# Fitting a nanobody to a nucleotidyltransferase domain

A surface with charged groups beside hydrophobic ones poses a double problem: a binder must cover the nonpolar atoms without burying charges unpaired. Such a site occurs on the target here, a polymerase beta nucleotidyltransferase domain-containing protein from Candidatus Uhrbacteria.

Target sequence: MIQQQYCEQIQDYVRRRFSLKETKAFVYGSSLRKDRFYDIDIGLTGAVNPTALARLREDFEEGNFPYKVDVVDFTSVDPTFKERIMSDAVLWLE

Starting nanobody: QVQLVESGGGLVQAGGSLRLSCAASGSGLKIYVAGWYRQAPGKQRELVAAIIRGLPPFYADSVKGRFTLSRDNAKNTVYLQMNSLKPEDTAVYYCNVQADADYWGQGTQVTVSS

In silico complex, binder last:
């Protein structure tokens, strides 16, 4: 399971590129359920500017964060698919 | 510029199989979400199958057990294996991909005759 200190660091990355009043982030996938994981999957909702998203993805790739982070724009995900994902446990950041 | 190239559509008899391919041009892309949608004449476009990084594939109830979505990350290609095809599966099938941006294919016709 992902540690709180990494959740806080991820949120710091997100706030560099997005207003947290307009954009919400959550963790989903195996990092919530497994003791060992190599990737962290986060979804963004609300206002998701494509340029800011591209910059955020680059920040994770070029930074010193110890895990690979995949950032997915959930505003373009089909509502039925999104609802199926959200019915499982997700961890909202802040 | 990224283009999605769809292939594999056509005419097939009921009970037959087709394999759709969606190849993203502009190599080096990372695909975060991929899906297949279909639209029959006079109907709304509906999600058929989708996959998101970190989770197993999703299938619409109408195709579950008959269709299989897969991807080849090395080729930036997404496949839809369609088995046990029914006349109700007749539609234009569209590939949709979230990579650096959202992309849609032009559509490929699938026609299932009885």
């Amino acid at each position: 399971m992902i540690q709180q200190q990494y959740c806080e660091q991820i949120q710091d990355y997100v706030r560099r590129r997005f207003s947290l009043k307009e954009t919400k982030a959550f963790v989903y996938g195996s990092s919530l359920r497994k003791d060992r994981f190599y990737d962290i999957d986060i979804g963004l909702t609300g206002a998701v500017n494509p340029t800011a998203l591209a910059r955020l993805r680059e920040d994770f790739e070029e930074g010193n964060f110890p895990y690979k982070v995949d950032v997915v724009d959930f505003t373009s995900v089909d509502p039925t698919f999104k609802e199926r994902i959200m019915s499982d446990a997700v961890l909202w950041l802040e | 510029q990224v283009q999605l190239v769809e292939s594999g559509g056509g005419l097939v008899q009921a009970g037959g199989s087709l394999r759709l391919s969606c190849a993203a041009s502009g190599s080096g892309l990372k695909i975060y979400v991929a899906g297949w949608y279909r639209q029959a004449p006079g109907k709304q476009r509906e999600l058929v199958a989708a996959i998101i990084r970190g989770l197993p594939p999703f299938y619409a109830d109408s195709v579950k057990g008959r269709f299989t979505l897969s991807r080849d990350n090395a080729k930036n290609t997404v496949y839809l294996q369609m088995n046990s095809l029914k006349p109700e599966d007749t539609a234009v099938y569209y590939c949709n991909v979230q990579a650096d941006a959202d992309y849609w294919g032009q559509g490929t016709q699938v026609t299932v005759s009885s």

Residues are numbered sequentially along each chain, not by an antibody scheme. All structures and changes in binding are computed rather than measured. Substitutions are always in the binder, and each mutant is compared with the parent sequence, the best design up to that point.

1. G54S+A99I+D100S is predicted to bind the target far more loosely. In the binder's CDR2, Ser54 gains a hydrogen bond to target Asp41, but neighbouring Arg53 loses its backbone hydrogen bond to target Tyr28. In CDR3, Ile99 keeps the backbone bond to target Arg57, and Ser100 makes only glancing contacts. These small shifts do not explain so large a loss.

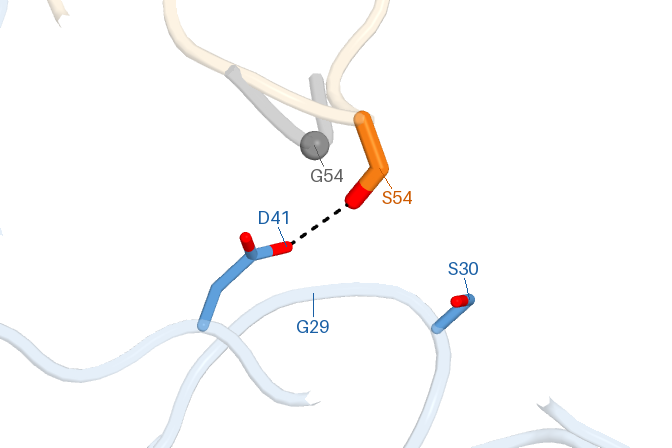
G54S beside target Gly29, Ser30 and Asp41, with the old side chain in gray, the new in orange and target residues in blue. The close-ups each come from a single predicted structure, whose polar contacts are dashed; only those that persist from model to model count as bonds in the text.

2. Against the parent sequence, Y32N+I52K+D100G loses heavily on predicted affinity. No reliable pose emerges, so only the old contacts offer clues. Binder Tyr32 lies against target Arg57, Asp70 and Val72, while binder Ile52 occupies a hydrophobic patch formed by target Tyr28, Val72, Phe74, Phe81 and Ile85. Removing the ring and placing a charge in that patch could both be costly.

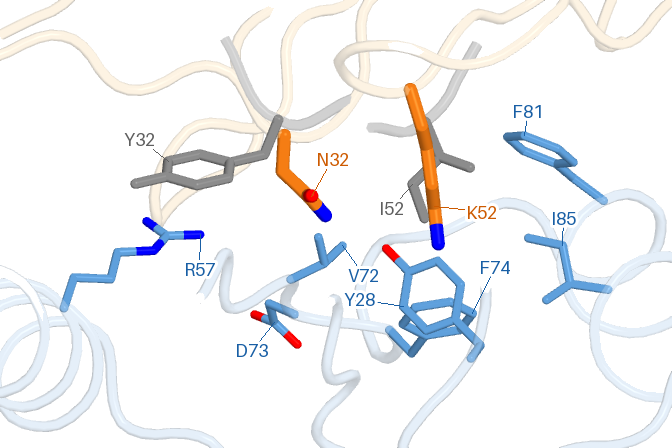
I52K and Y32N laid onto the earlier design's pose, with target Tyr28, Arg57, Val72, Asp73, Phe74, Phe81 and Ile85.

3. In the modelled complex, F58Y+D100S+D102N enhances affinity, and it becomes the parent sequence. Binder Tyr58 covers target Thr80, Phe81 and Arg84 as phenylalanine does, and Ser100 remains peripheral. Hydrogen bonds are actually lost, from binder position 102 to target Ser76 and from binder Arg53 to target Tyr28. The contacts thus leave the gain unexplained, although shedding two negative charges may suit an aspartate-rich site.

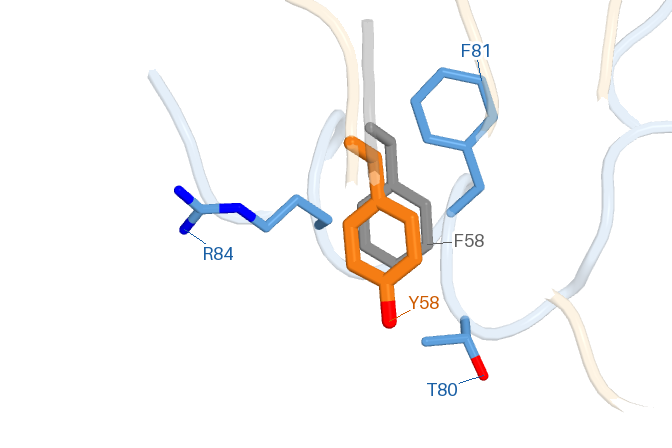
F58Y with target Thr80, Phe81 and Arg84.

4. L55Q, within CDR2, is predicted to favor binding and is carried forward. Leucine contacts target Tyr28 and Ile85, whereas glutamine keeps only Ile85. Meanwhile the backbone of binder Pro56 gains a hydrogen bond to target Arg84, and binder Arg53 is no longer near the like charge of target Lys68. The benefit may therefore come from the loop settling differently.

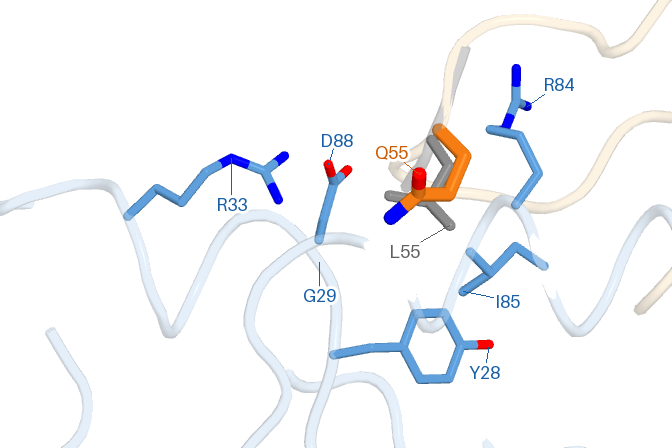
L55Q with target Tyr28, Gly29, Arg33, Arg84, Ile85 and Asp88.

5. With V33I+Y58E, the binder is expected to rank far below the parent sequence. Ile33 makes firmer contact with target Val72, and Glu58 forms a salt bridge to target Arg84 but gives up the ring's packing against Thr80 and Arg84. Binder Arg53 also loses the salt bridges it now makes in the parent to target Asp39 and Asp41. The new ion pair probably cannot repay these losses.

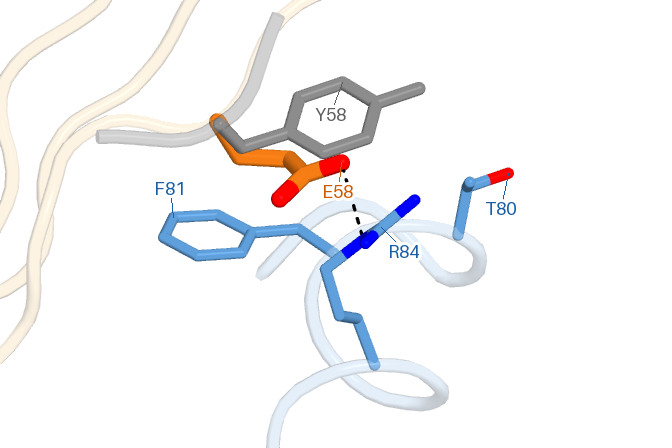
Y58E with target Thr80, Phe81 and Arg84.

6. The computed effect of Q55V+A101G on affinity is beneficial, and both substitutions enter the parent sequence. Binder Val55 restores nonpolar contact with target Tyr28 while retaining Ile85. Binder Arg53 gains a hydrogen bond to the backbone of target Ile40, although binder Pro56 loses its bond to target Arg84. Position 101 has no lasting contact before or after, but glycine could alter the CDR3 conformation, so valine cannot take sole credit.

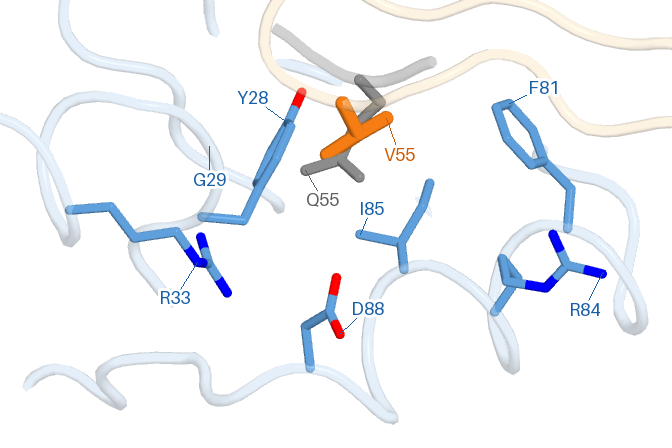
Q55V among target residues including Tyr28, Phe81, Arg84 and Ile85.

7. I52F+R53P+G54R is predicted to bind much more loosely. Binder Phe52 keeps isoleucine's partners and also reaches target Val77. Proline removes the salt bridges from binder Arg53 to target Asp39, Asp41 and Asp70, but the new Arg54 takes them over. Elsewhere, binder Tyr32 leaves target Val72, and binder Tyr37 loses its hydrogen bond to target Asp78. A bulkier, stiffer loop may be shifting the wider interface.

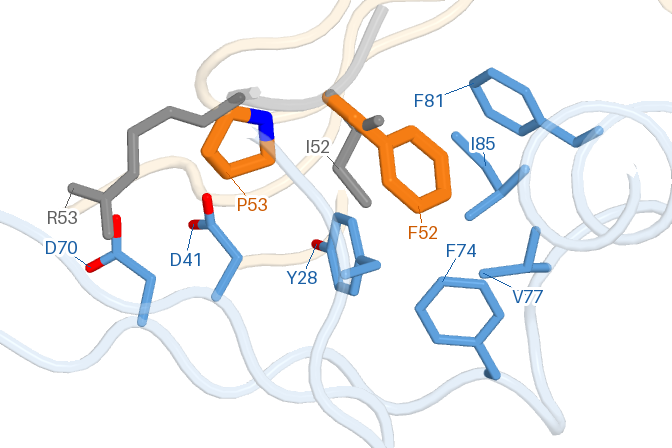
I52F and R53P with target Tyr28, Asp41, Asp70, Phe74, Val77, Phe81 and Ile85.

8. Against the parent sequence, G54R alone roughly ties on predicted affinity and is not kept. Where glycine only grazes the target, arginine forms salt bridges to its Asp39, Asp41 and Asp70. Binder Arg53, however, lets go of target Asp39 and Ile40, so the arginines appear to compete for the same acidic cluster. The tie also suggests that the loss in mutant 7 involves its other substitutions.

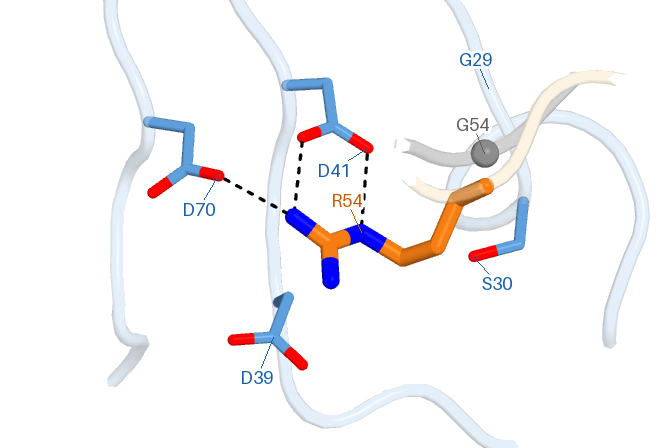
G54R with target Gly29, Ser30, Asp39, Asp41 and Asp70.

9. I52G+R53D+P56I is computed to be a strongly affinity-reducing change. The mutant cannot be placed on the target with confidence. Glycine deletes the side chain that fills the hydrophobic patch, and aspartate would face the target's acidic cluster with a repelling charge. Either could be damaging, and replacing binder Pro56, which only brushes target Phe81, may also reshape the loop.

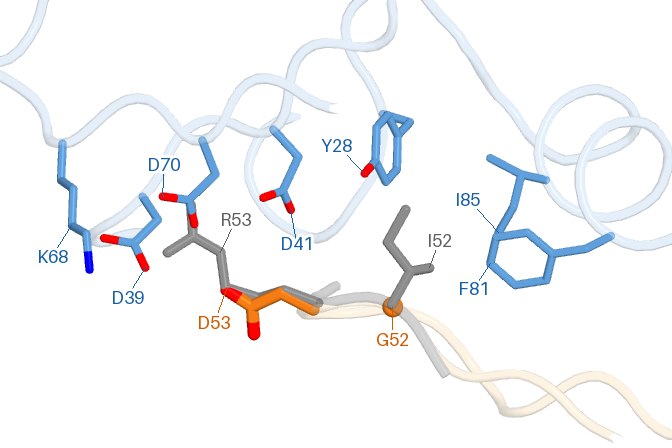
R53D and I52G with target Tyr28, Asp39, Asp41, Lys68, Asp70, Phe81 and Ile85.

10. V33R+R53P, spanning CDR1 and CDR2, is predicted to disfavor binding greatly. Binder Arg33 contacts target Val77 in place of Phe81. Binder Pro53 makes a backbone hydrogen bond to target Tyr28 and rests against Asp70 and Val72, but this time nothing replaces the lost salt bridges. Binder Tyr32 and Ile52 also lose some packing, so poorer charge pairing and poorer fit probably both contribute.

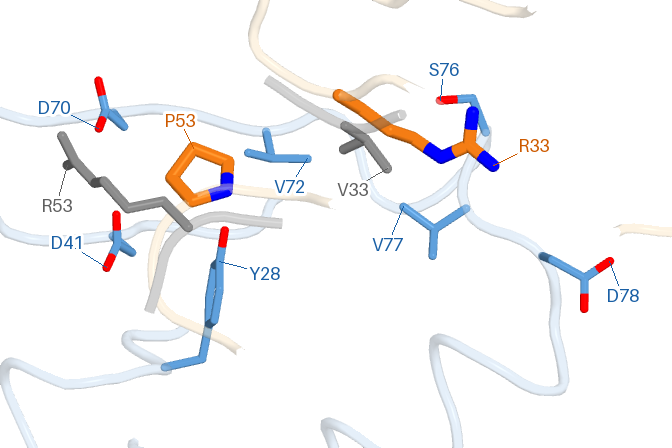
R53P and V33R with target Tyr28, Asp41, Asp70, Val72, Ser76, Val77 and Asp78.

11. With Y32L+I51L+V55M, the binder is expected to rank below the parent sequence. Leu32 retains target Asp70 and Val72 but loses Arg57, and binder Arg53 loses its bond to target Ile40 and its packing on Asp70. Position 51 stays marginal. Binder Met55 extends to target Asp88 and binder Ser100 gains a backbone bond to target Arg57, yet these additions may not offset the missing aromatic ring.

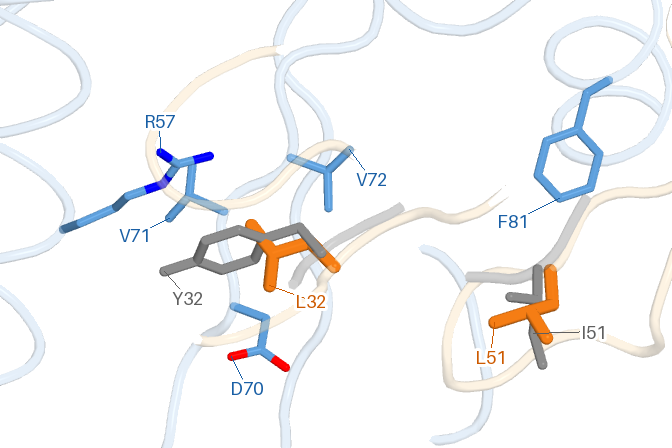
Y32L and I51L with target Arg57, Asp70, Val71, Val72 and Phe81.

12. The predicted effect of I52L+S100D on affinity is detrimental. Binder Leu52, branched differently from isoleucine, misses target Ile85, and binder Arg53 again loses its bond to target Ile40, although binder Val55 gains target Phe81. Asp100 hardly meets the target but restores a negative charge removed in mutant 3. Either shape or charge could be responsible.

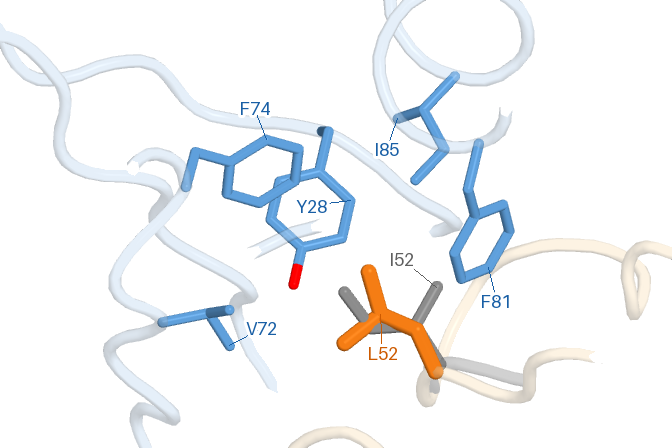
I52L with target Tyr28, Val72, Phe74, Phe81 and Ile85.

13. I52V+A99S is predicted to bind about as tightly as the parent sequence, which is retained. Binder Val52 holds only target Tyr28 and Phe81, and Ser99 preserves the backbone bond to target Arg57. Other binder residues seem to compensate: Val33 reaches target Val72, Val55 reaches target Phe81, and Pro56 bonds to target Arg84. Losing the contact between position 52 and target Ile85 is therefore not necessarily costly.

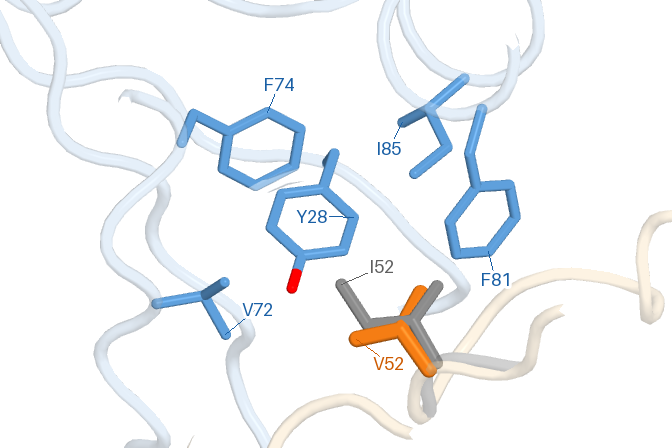
I52V with target Tyr28, Val72, Phe74, Phe81 and Ile85.

14. Against the parent sequence, G54R+Y58T+N102T loses by a wide margin on computed affinity. Binder Arg54 again displaces Arg53 from target Asp39. Thr58 and Thr102 gain hydrogen bonds to target Arg84 and Ser76 respectively, but position 58 no longer covers target Thr80, and binder Tyr37 loses its bond to target Asp78. Since G54R alone is neutral, and mutant 5 also lacks the ring at 58, that ring's removal is the likeliest cause.

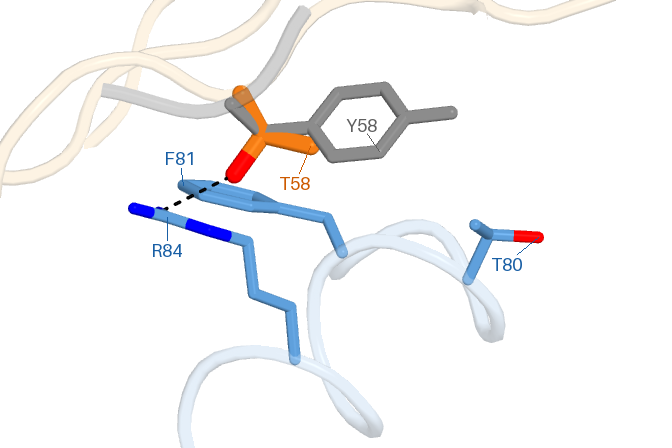
Y58T with target Thr80, Phe81 and Arg84.

15. In the modelled complex, Y32W+A50Y sharply reduces affinity. Binder Trp32 keeps target Arg57 and Asp70 but loses Val72. Where binder Ala50 contacts only target Phe81, tyrosine adds Val77 and Asp78, including a hydrogen bond to the latter's backbone. Yet binder Ile52 parts from target Ile85, and binder Arg53 from target Ile40, suggesting that the added bulk displaces CDR2.

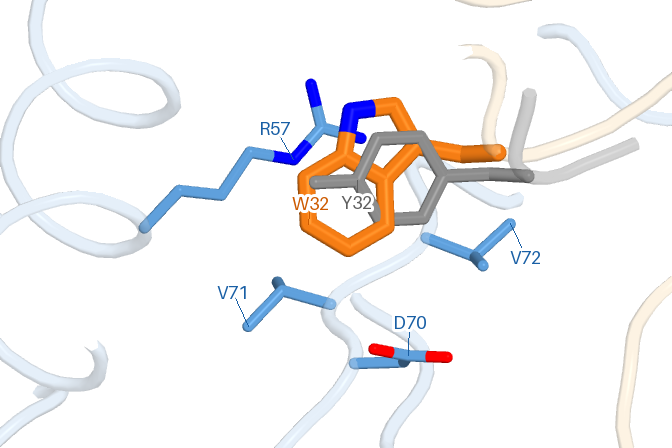
Y32W with target Arg57, Asp70, Val71 and Val72.

16. Y32S+V33I, within CDR1, is predicted to disfavor binding strongly. Serine is too short to reproduce tyrosine's packing against target Arg57, Asp70 and Val72, and binder Gln98 loses its hydrogen bond to target Arg57. Binder Ile33 keeps target Phe81 and adds Val77, while binder Arg53 loses its bond to target Ile40. The missing ring is a plausible cause, though V33I is never tested alone.

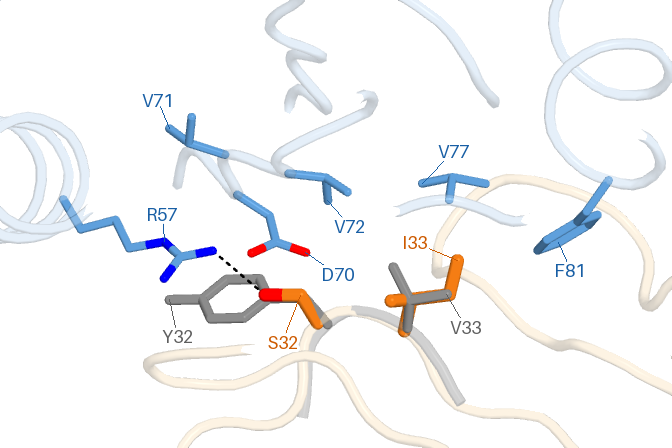
Y32S and V33I with target Arg57, Asp70, Val71, Val72, Val77 and Phe81.

The best design overall is mutant 6, which differs from the start by L55V+F58Y+D100S+A101G+D102N and is predicted to bind far better.

Final sequence: QVQLVESGGGLVQAGGSLRLSCAASGSGLKIYVAGWYRQAPGKQRELVAAIIRGVPPYYADSVKGRFTLSRDNAKNTVYLQMNSLKPEDTAVYYCNVQASGNYWGQGTQVTVSS

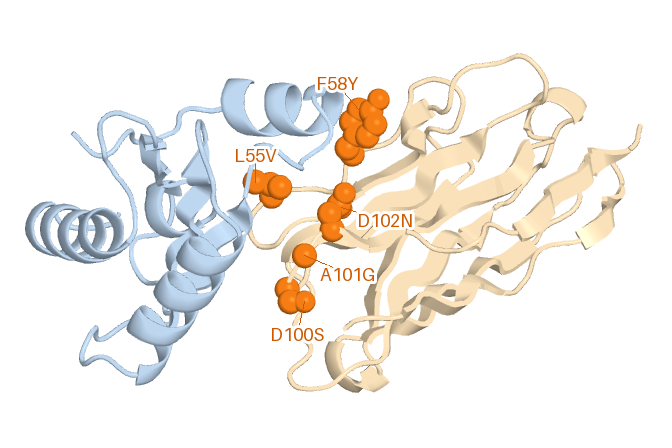
The whole final complex, with the target in pale blue, the binder in pale orange and the side chains that differ from the start as orange spheres.

The predictions favor a binder that serves the target's hydrophobic patch and acidic cluster from adjacent positions. Binder position 52 suits a β-branched hydrophobic residue, isoleucine or perhaps valine, while Arg53 pairs with target Asp39, Asp41 and Asp70. Tyrosines at binder positions 32 and 58 provide broad faces against target Arg57 and Arg84, with compact Val33, Ala50 and Val55 completing the packing. Binder Lys30, Tyr37, Leu47 and Gln98 also make contacts, but their preferences are untested. Uncharged residues at 100 and 102 accompany the better designs.

The predictions argue against charge or glycine at 52, replacing Arg53, removing either aromatic ring, and enlarging positions 32 and 50 together, although these lessons rest on combined substitutions. An extra arginine at 54 brings no expected gain, and new salt bridges or hydrogen bonds seem to offer little when they displace existing contacts.